# A nanobody against a VCBS repeat-containing protein

## The starting interface

The starting design is a 122-residue nanobody (VHH) set against a VCBS repeat-containing protein from the Bacteroidota/Chlorobiota group, possibly a single domain of it. All structures and binding effects here are computed predictions, not experimental results.

Target: MRVFIFLLILLPVNGLAQELPEWARQRLKAHENIFEVNNDFNPIFYVADFDGDDIPDIAIAVKNKLRDNMSGIIFYLGNETYFLAGGANGFGNAGGDFSWVDEWKIFDKEKTYQITFKENGDIEGDEEVLLNNPAISIRQTEGSGGLIYFNGEKFIWIHQGG

Starting nanobody: QVQLQESGGGLVQAGGSLRLSCAASGRITDNFVFGWFRQAPGKEREFVAAVSWGSGTTYNADSVKGRFTISRDNAKNTVSLQMNSLKPEDTAVYYCAAADLSRGSGLGYDYWGQGTQVTVSS

Computed backbone of the complex, before any changes:
Amino acid sequence: MRVFIFLLILLPVNGLAQELPEWARQRLKAHENIFEVNNDFNPIFYVADFDGDDIPDIAIAVKNKLRDNMSGIIFYLGNETYFLAGGANGFGNAGGDFSWVDEWKIFDKEKTYQITFKENGDIEGDEEVLLNNPAISIRQTEGSGGLIYFNGEKFIWIHQGG
Amino acid sequence: QVQLQESGGGLVQAGGSLRLSCAASGRITDNFVFGWFRQAPGKEREFVAAVSWGSGTTYNADSVKGRFTISRDNAKNTVSLQMNSLKPEDTAVYYCAAADLSRGSGLGYDYWGQGTQVTVSS
Repeated sequence: MRVFIFLLILLPVNGLAQELPEWARQRLKAHENIFEVNNDFNPIFYVADFDGDDIPDIAIAVKNKLRDNMSGIIFYLGNETYFLAGGANGFGNAGGDFSWVDEWKIFDKEKTYQITFKENGDIEGDEEVLLNNPAISIRQTEGSGGLIYFNGEKFIWIHQGG
Repeated sequence: QVQLQESGGGLVQAGGSLRLSCAASGRITDNFVFGWFRQAPGKEREFVAAVSWGSGTTYNADSVKGRFTISRDNAKNTVSLQMNSLKPEDTAVYYCAAADLSRGSGLGYDYWGQGTQVTVSS
């Protein structure tokens, strides 16, 4: 399926473009009573090796039908695990509802930064972060955002300002 | 580790009612979804109803809409399925299942009970 996903990216932008790979369609179907695809995100999915195991994974924009249609991103990993960011699953400073997001993309640079916080929650400053895996960037245009990043054990939020 | 145990199955005449219960043990968080599934002899397992543990919001399969009601009781760590206006085609083994959306493993629901038989006679 991973090779097949790359072939789909090459297809024209008519009824064949942006179709979920068959393996991912089956993964989403197993949760169809919980999720629906969130067409407010463009594109509706990204394929990458998010957990660094050389097997393609997928991030799909969804709404959680059982939690007030809160917006989120479901990650289906090639090792048959999954993780929901948002969609009522609170996720660091990104919160539980990603309806504030108007830009999302793969972030594949090896260096980035994160905002640091004091114990009382106030901003302290920022620091450099080294990345070993591609991440998903979510943000508001002209506003704050951050990265959803697999750190080797779990997905974490890397908070970034505007 | 979550464990699920169904109860309340049995024999009932068409038009009757039955209430299934699913007792959950272990740590249950607001990101859990519980479901009832059923499997009749010679058929694939099918979804019946789901409920969010955190919100109590439900979703029913079309085949049981208006007849079955799923609910949860946070204080007792239970999920129930009230089945009314039962028909012979509702005869199946009913399974309680759960998915932890914050850290799932597997291809669907992560935890399953052993099932309880429901038989609806003509």

Numbering runs sequentially along each chain and follows no antibody scheme. The binder's CDR3 lies along a target strand, making backbone hydrogen bonds with E80, Y82 and L84, and reaches a helical patch around R27, H31, N33 and I34. CDR2 gathers around the target's loop residue L66, while CDR1 meets target I34, L66, R67 and N89. Each design applies swaps to the binder's best sequence so far, the baseline.

## CDR3 and the strand edge

The first design is S55D+L101M+G104I. Binder S55 hydrogen-bonds to the backbone of target L66, L101 rests on target I34, F35 and L84, and G104 pairs with the Y82 backbone. Predicted binding is greatly diminished, and no reliable pose emerges. Isoleucine may crowd the strand pairing, but the swaps cannot be separated here.

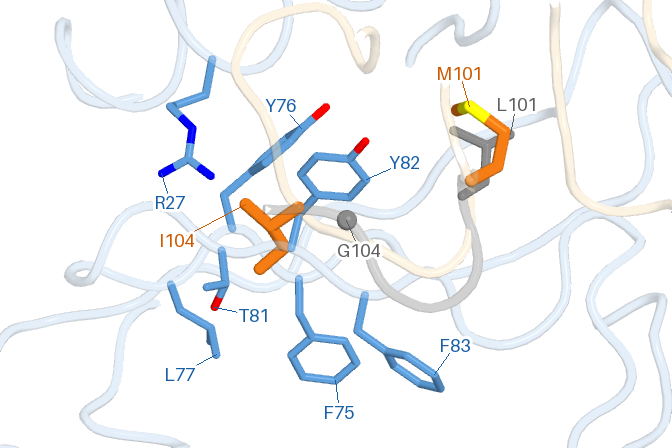
L101M and G104I on the earlier pose near target T81, Y82 and F83, with old side chains gray, new ones orange and target residues blue. The close-ups each come from a single predicted structure, whose polar contacts are dashed; the text follows the consensus of the predictions, so the two can differ.

Next, V33L lengthens a CDR1 side chain that touches target I34 and L66. Its predicted affinity comes out far behind the baseline. Leucine keeps both partners, but binder L101 loses target I34 and L107 loses E80. In this setting, the extra bulk may displace CDR3.

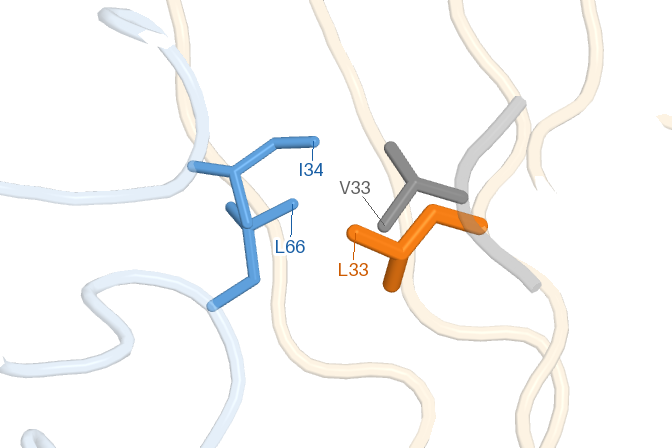
V33L beside target I34 and L66.

L101M alone replaces the leucine that contacts target I34, F35 and L84. The binder is predicted to bind about as well as before. Methionine covers target H31, I34 and F35, and the backbone bond with L84 passes to binder S102. Either hydrophobic side chain seems to suit this patch, and the baseline stays.

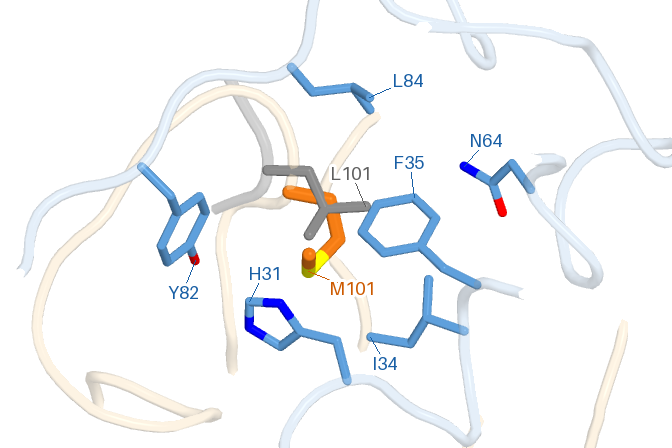
L101M among target H31, I34, F35, Y82 and L84.

In S52G+G108Q+Y109K, binder S52 starts against target L66, the G108 backbone bonds to H31 and Y82, and Y109 bonds to target N33. Modelled binding is diminished. The pose shifts: Q108 now pairs with target Y82, and CDR1 loses its bonds to R67 and N89. The new strand contacts apparently do not repay those losses.

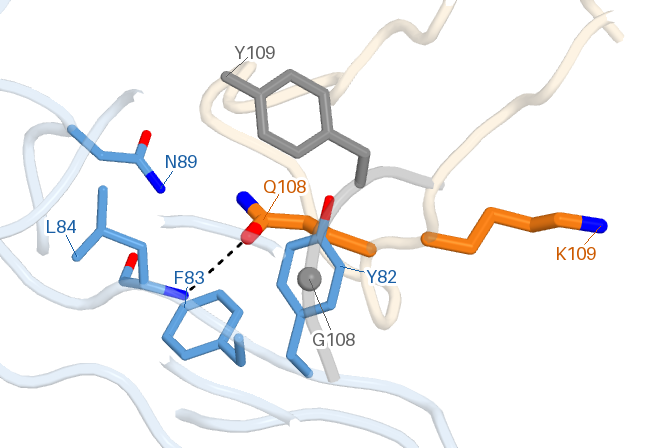
G108Q and Y109K near target Y82, F83 and L84, with the old binder laid onto the new pose.

L101M+S102T+L107D combines the methionine swap with changes to binder S102, which grazes target F83 and N89, and L107, which leans on R27 and E80. Predicted affinity comes out ahead, making this the baseline. T102 pairs with the target's L84 backbone and touches N89, the D107 backbone bonds to H31, and binder N31 turns to R67 and A88. Threonine favors extended backbones, and aspartate may suit the nearby arginine, though neither swap is isolated.

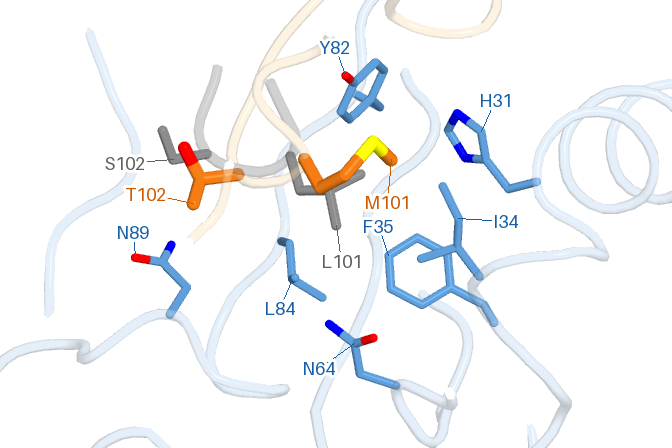
L101M and S102T near target H31, I34, L84 and N89.

## The L66 loop and the neighboring strand

S55A+R103I+G104V alters the serine bonded to target L66, an arginine that skims Y82 and F83, and the glycine paired with Y82. The binder ends up binding much worse in the prediction, with no dependable pose. Alanine cannot make the serine's hydrogen bond, and valine may not fit where glycine lies against the strand.

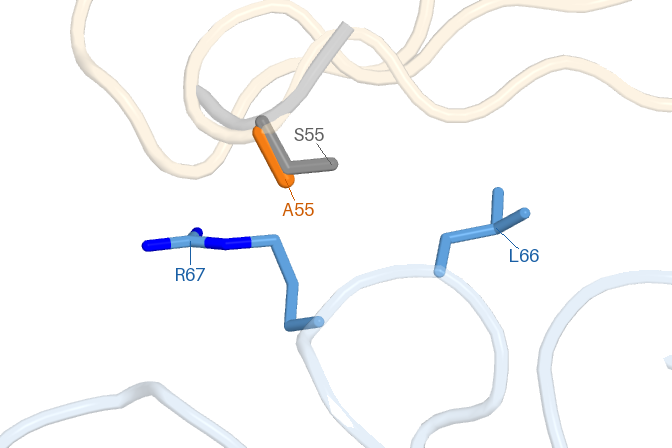
S55A on the earlier pose, beside target L66 and R67.

M101Y+G104F+S105R is examined next. Binder M101 touches target H31, I34, F35 and Y82, G104 pairs with Y82, and S105 rests on T81. Predicted binding is sharply diminished, and the model cannot place the binder confidently. Such large side chains may overfill a closely fitted stretch.

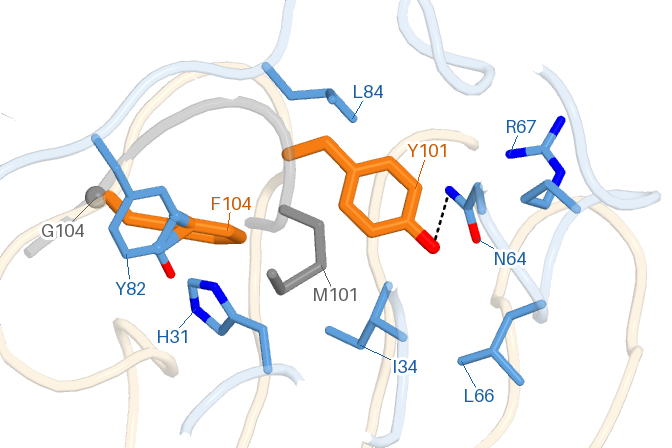
M101Y and G104F near target H31, I34, Y82 and L84.

D30N+S52R+T57I changes binder D30, whose backbone bonds to target R67, and S52 and T57, which both touch L66. Computed affinity falls far behind the baseline, without a trustworthy pose. Adding a bulky positive residue and removing a negative one near target K65 and R67 could be unfavorable.

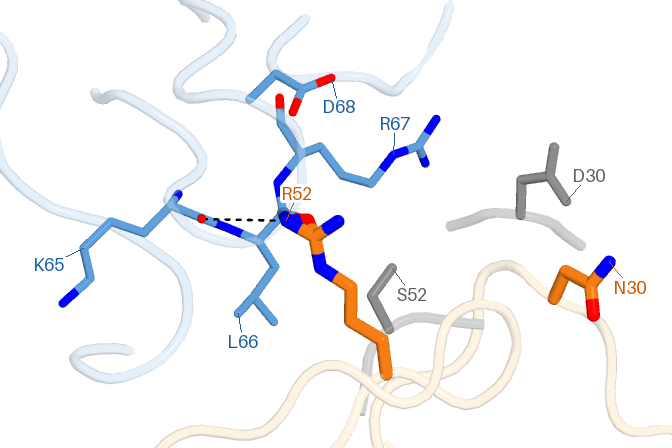
S52R and D30N near target K65, L66, R67 and D68.

Y59F removes the hydroxyl from a CDR2 ring lying on target N33. The binder is predicted to bind better, and the swap joins the baseline. Phenylalanine keeps N33 and also reaches L66, probably because a fully nonpolar ring sits more comfortably beside leucine.

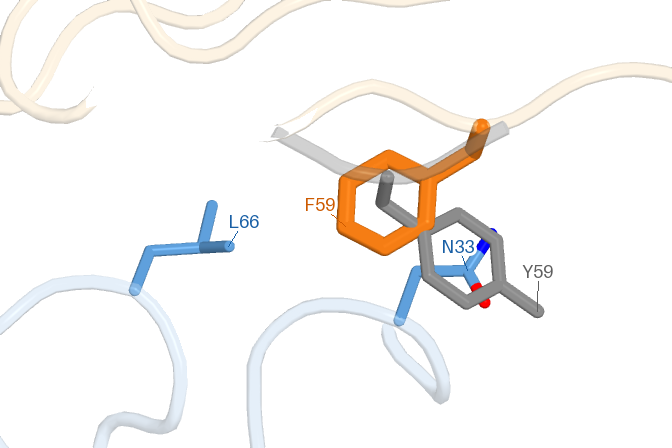
Y59F beside target N33 and L66.

## The helical patch and the N89 side

In D30S+F59Q+D107Y, binder D30 only brushes target R67, F59 spans N33 and L66, and the D107 backbone bonds to H31. Predicted binding is diminished. Q59 retains only L66, while Y107 lies on target R27 and E80 without the H31 bond. Losing the ring at 59 or that bond may outweigh the new packing.

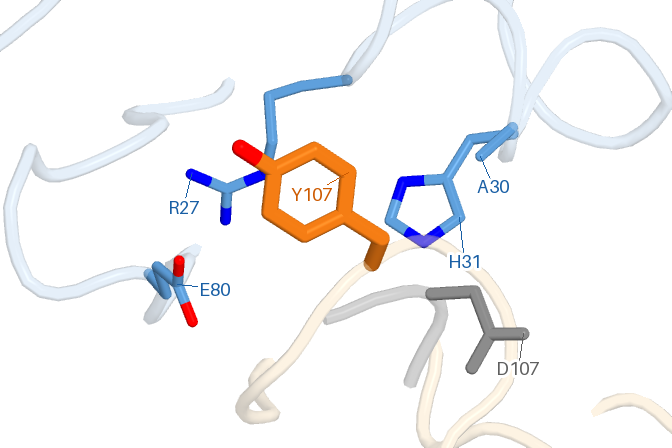
D107Y near target R27, A30, H31 and E80.

N31D+F59Y+T102V changes binder N31, bonded to target R67 and A88, F59, resting on N33 and L66, and T102, which meets L84 and N89. Modelled affinity comes out behind. D31 forms a salt bridge with R67 but gives up A88, Y59 loses L66, and V102 keeps the strand pairing. Undoing Y59F plausibly explains part of the drop.

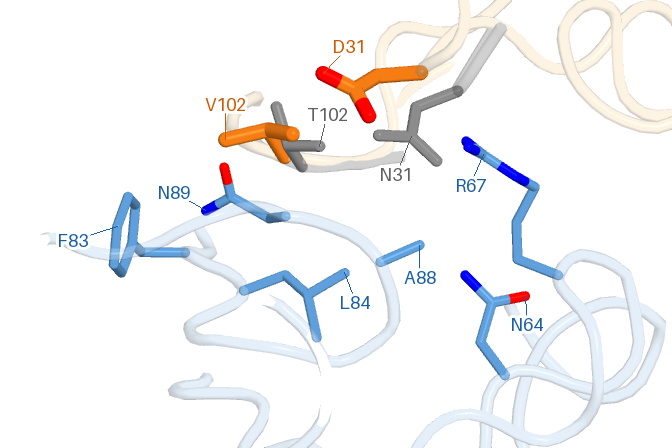
T102V and N31D near target R67, F83, L84, A88 and N89.

T102M alone replaces the threonine that pairs with target L84 and touches N89. The binder is expected to bind far worse. Methionine keeps both contacts, and only binder N31's bond to target A88 disappears, so the contacts hardly explain the size of the loss. A long side chain may fit poorly here.

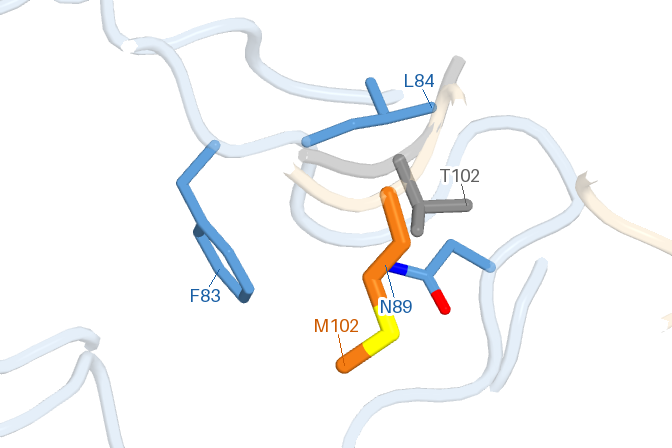
T102M beside target F83, L84 and N89.

F59S+S105L+G106Y changes the ring on target N33 and L66, a serine at the fringe of E80 to Y82, and the glycine paired with E80. Predicted binding is greatly diminished, leaving no credible pose. Both the lost ring and the added bulk along the strand are possible causes.

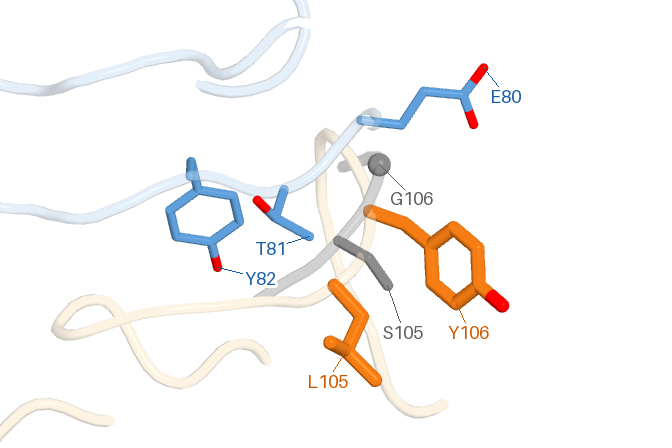
G106Y and S105L near target E80, T81 and Y82.

F59H+D100A+T102L replaces the same ring, along with binder D100 and T102, whose backbones bond to target Y82 and L84 respectively. Computed affinity comes out far behind, and the pose is uncertain. Leucine at 102 may share methionine's difficulty, though the more polar histidine or the lost aspartate could also contribute.

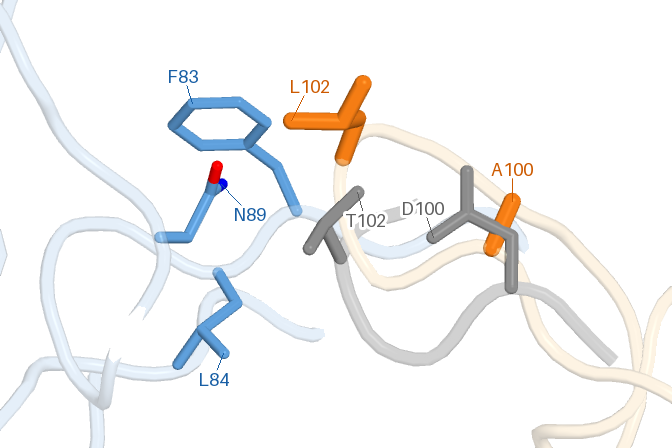
T102L and D100A near target F83, L84 and N89.

N31R+S52G+R103N alters binder N31, bonded to target R67 and A88, S52, touching L66, and R103, now resting on F83. The binder ends up binding much worse by prediction, with no settled pose. One possible cause is repulsion between the new arginine and target R67.

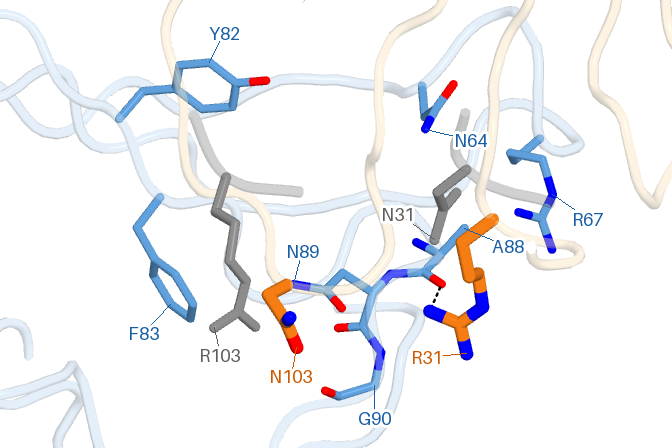
N31R and R103N near target R67, F83, A88 and N89.

## The I34 patch and the middle of CDR3

V33L+R103E+S105T changes binder V33, by now only grazing target I34 and L66, R103, on F83, and S105, loosely beside E80 to Y82. Predicted binding is enhanced, and this becomes the baseline. L33 contacts target I34, M101 gains L66 and T102 packs against L84, while E103 and T105 make little contact. V33L alone lost heavily in the starting design, so the altered surroundings may now accommodate it, or the other swaps may carry the gain.

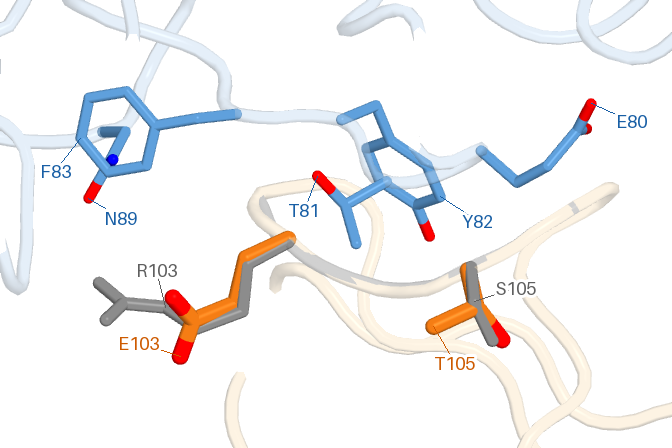
R103E and S105T near target E80, T81, Y82 and F83.

E103P replaces a glutamate that scarcely reaches target Y82 and F83. Predicted affinity comes out far behind the baseline, and no reliable pose remains. Proline restricts the backbone and lacks an amide hydrogen, so it probably distorts the stretch between the strand-pairing binder residues T102 and G104.

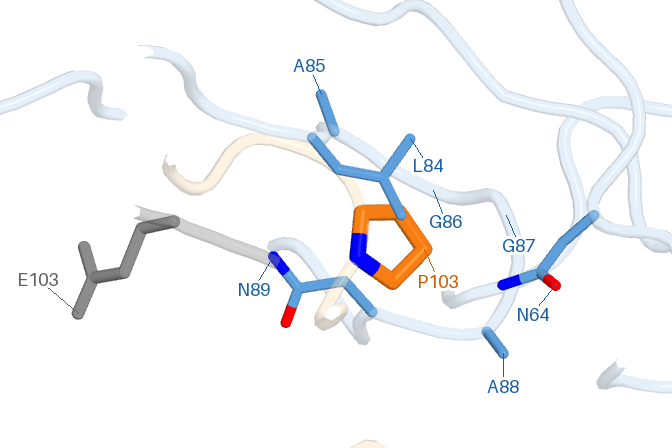
E103P on the earlier pose, near target L84, A88 and N89.

## The final interface

The best design carries V33L+Y59F+L101M+S102T+R103E+S105T+L107D. It is predicted to bind far better than the start, with a confidently modelled interface.

Final nanobody: QVQLQESGGGLVQAGGSLRLSCAASGRITDNFLFGWFRQAPGKEREFVAAVSWGSGTTFNADSVKGRFTISRDNAKNTVSLQMNSLKPEDTAVYYCAAADMTEGTGDGYDYWGQGTQVTVSS

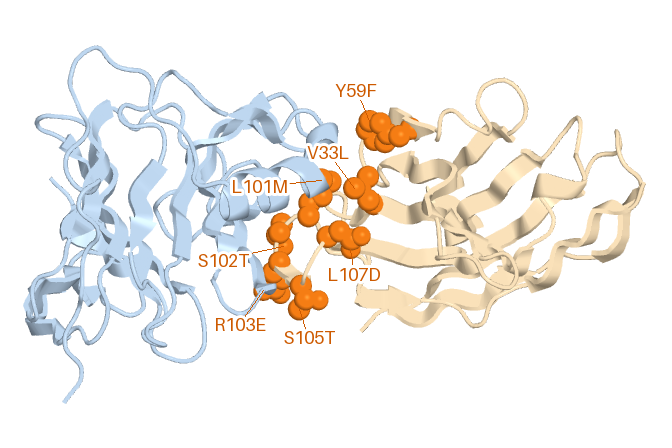
The final complex, with the target pale blue, the binder pale orange and side chains that differ from the start as orange spheres.

The predictions favor a CDR3 that pairs with the target's strand, with binder T102, G104 and G106 meeting the backbones of L84, Y82 and E80. The backbones of D100 and D107 add bonds to target Y82 and H31. Position 102 appears to suit compact threonine. Glycine is the safer choice at 104 and 106, although the unfavorable replacements there always came with other swaps.

Around target I34 and L66, the models favor hydrophobic cover: methionine or leucine at binder 101, phenylalanine at 59, and valine or leucine at 33 depending on its surroundings, with T57 also resting on L66. Asparagine at binder 31 links target R67 and A88. The predictions argue against proline at 103 and methionine at 102 and, more tentatively, against polar replacements at 59 and arginine near target R67.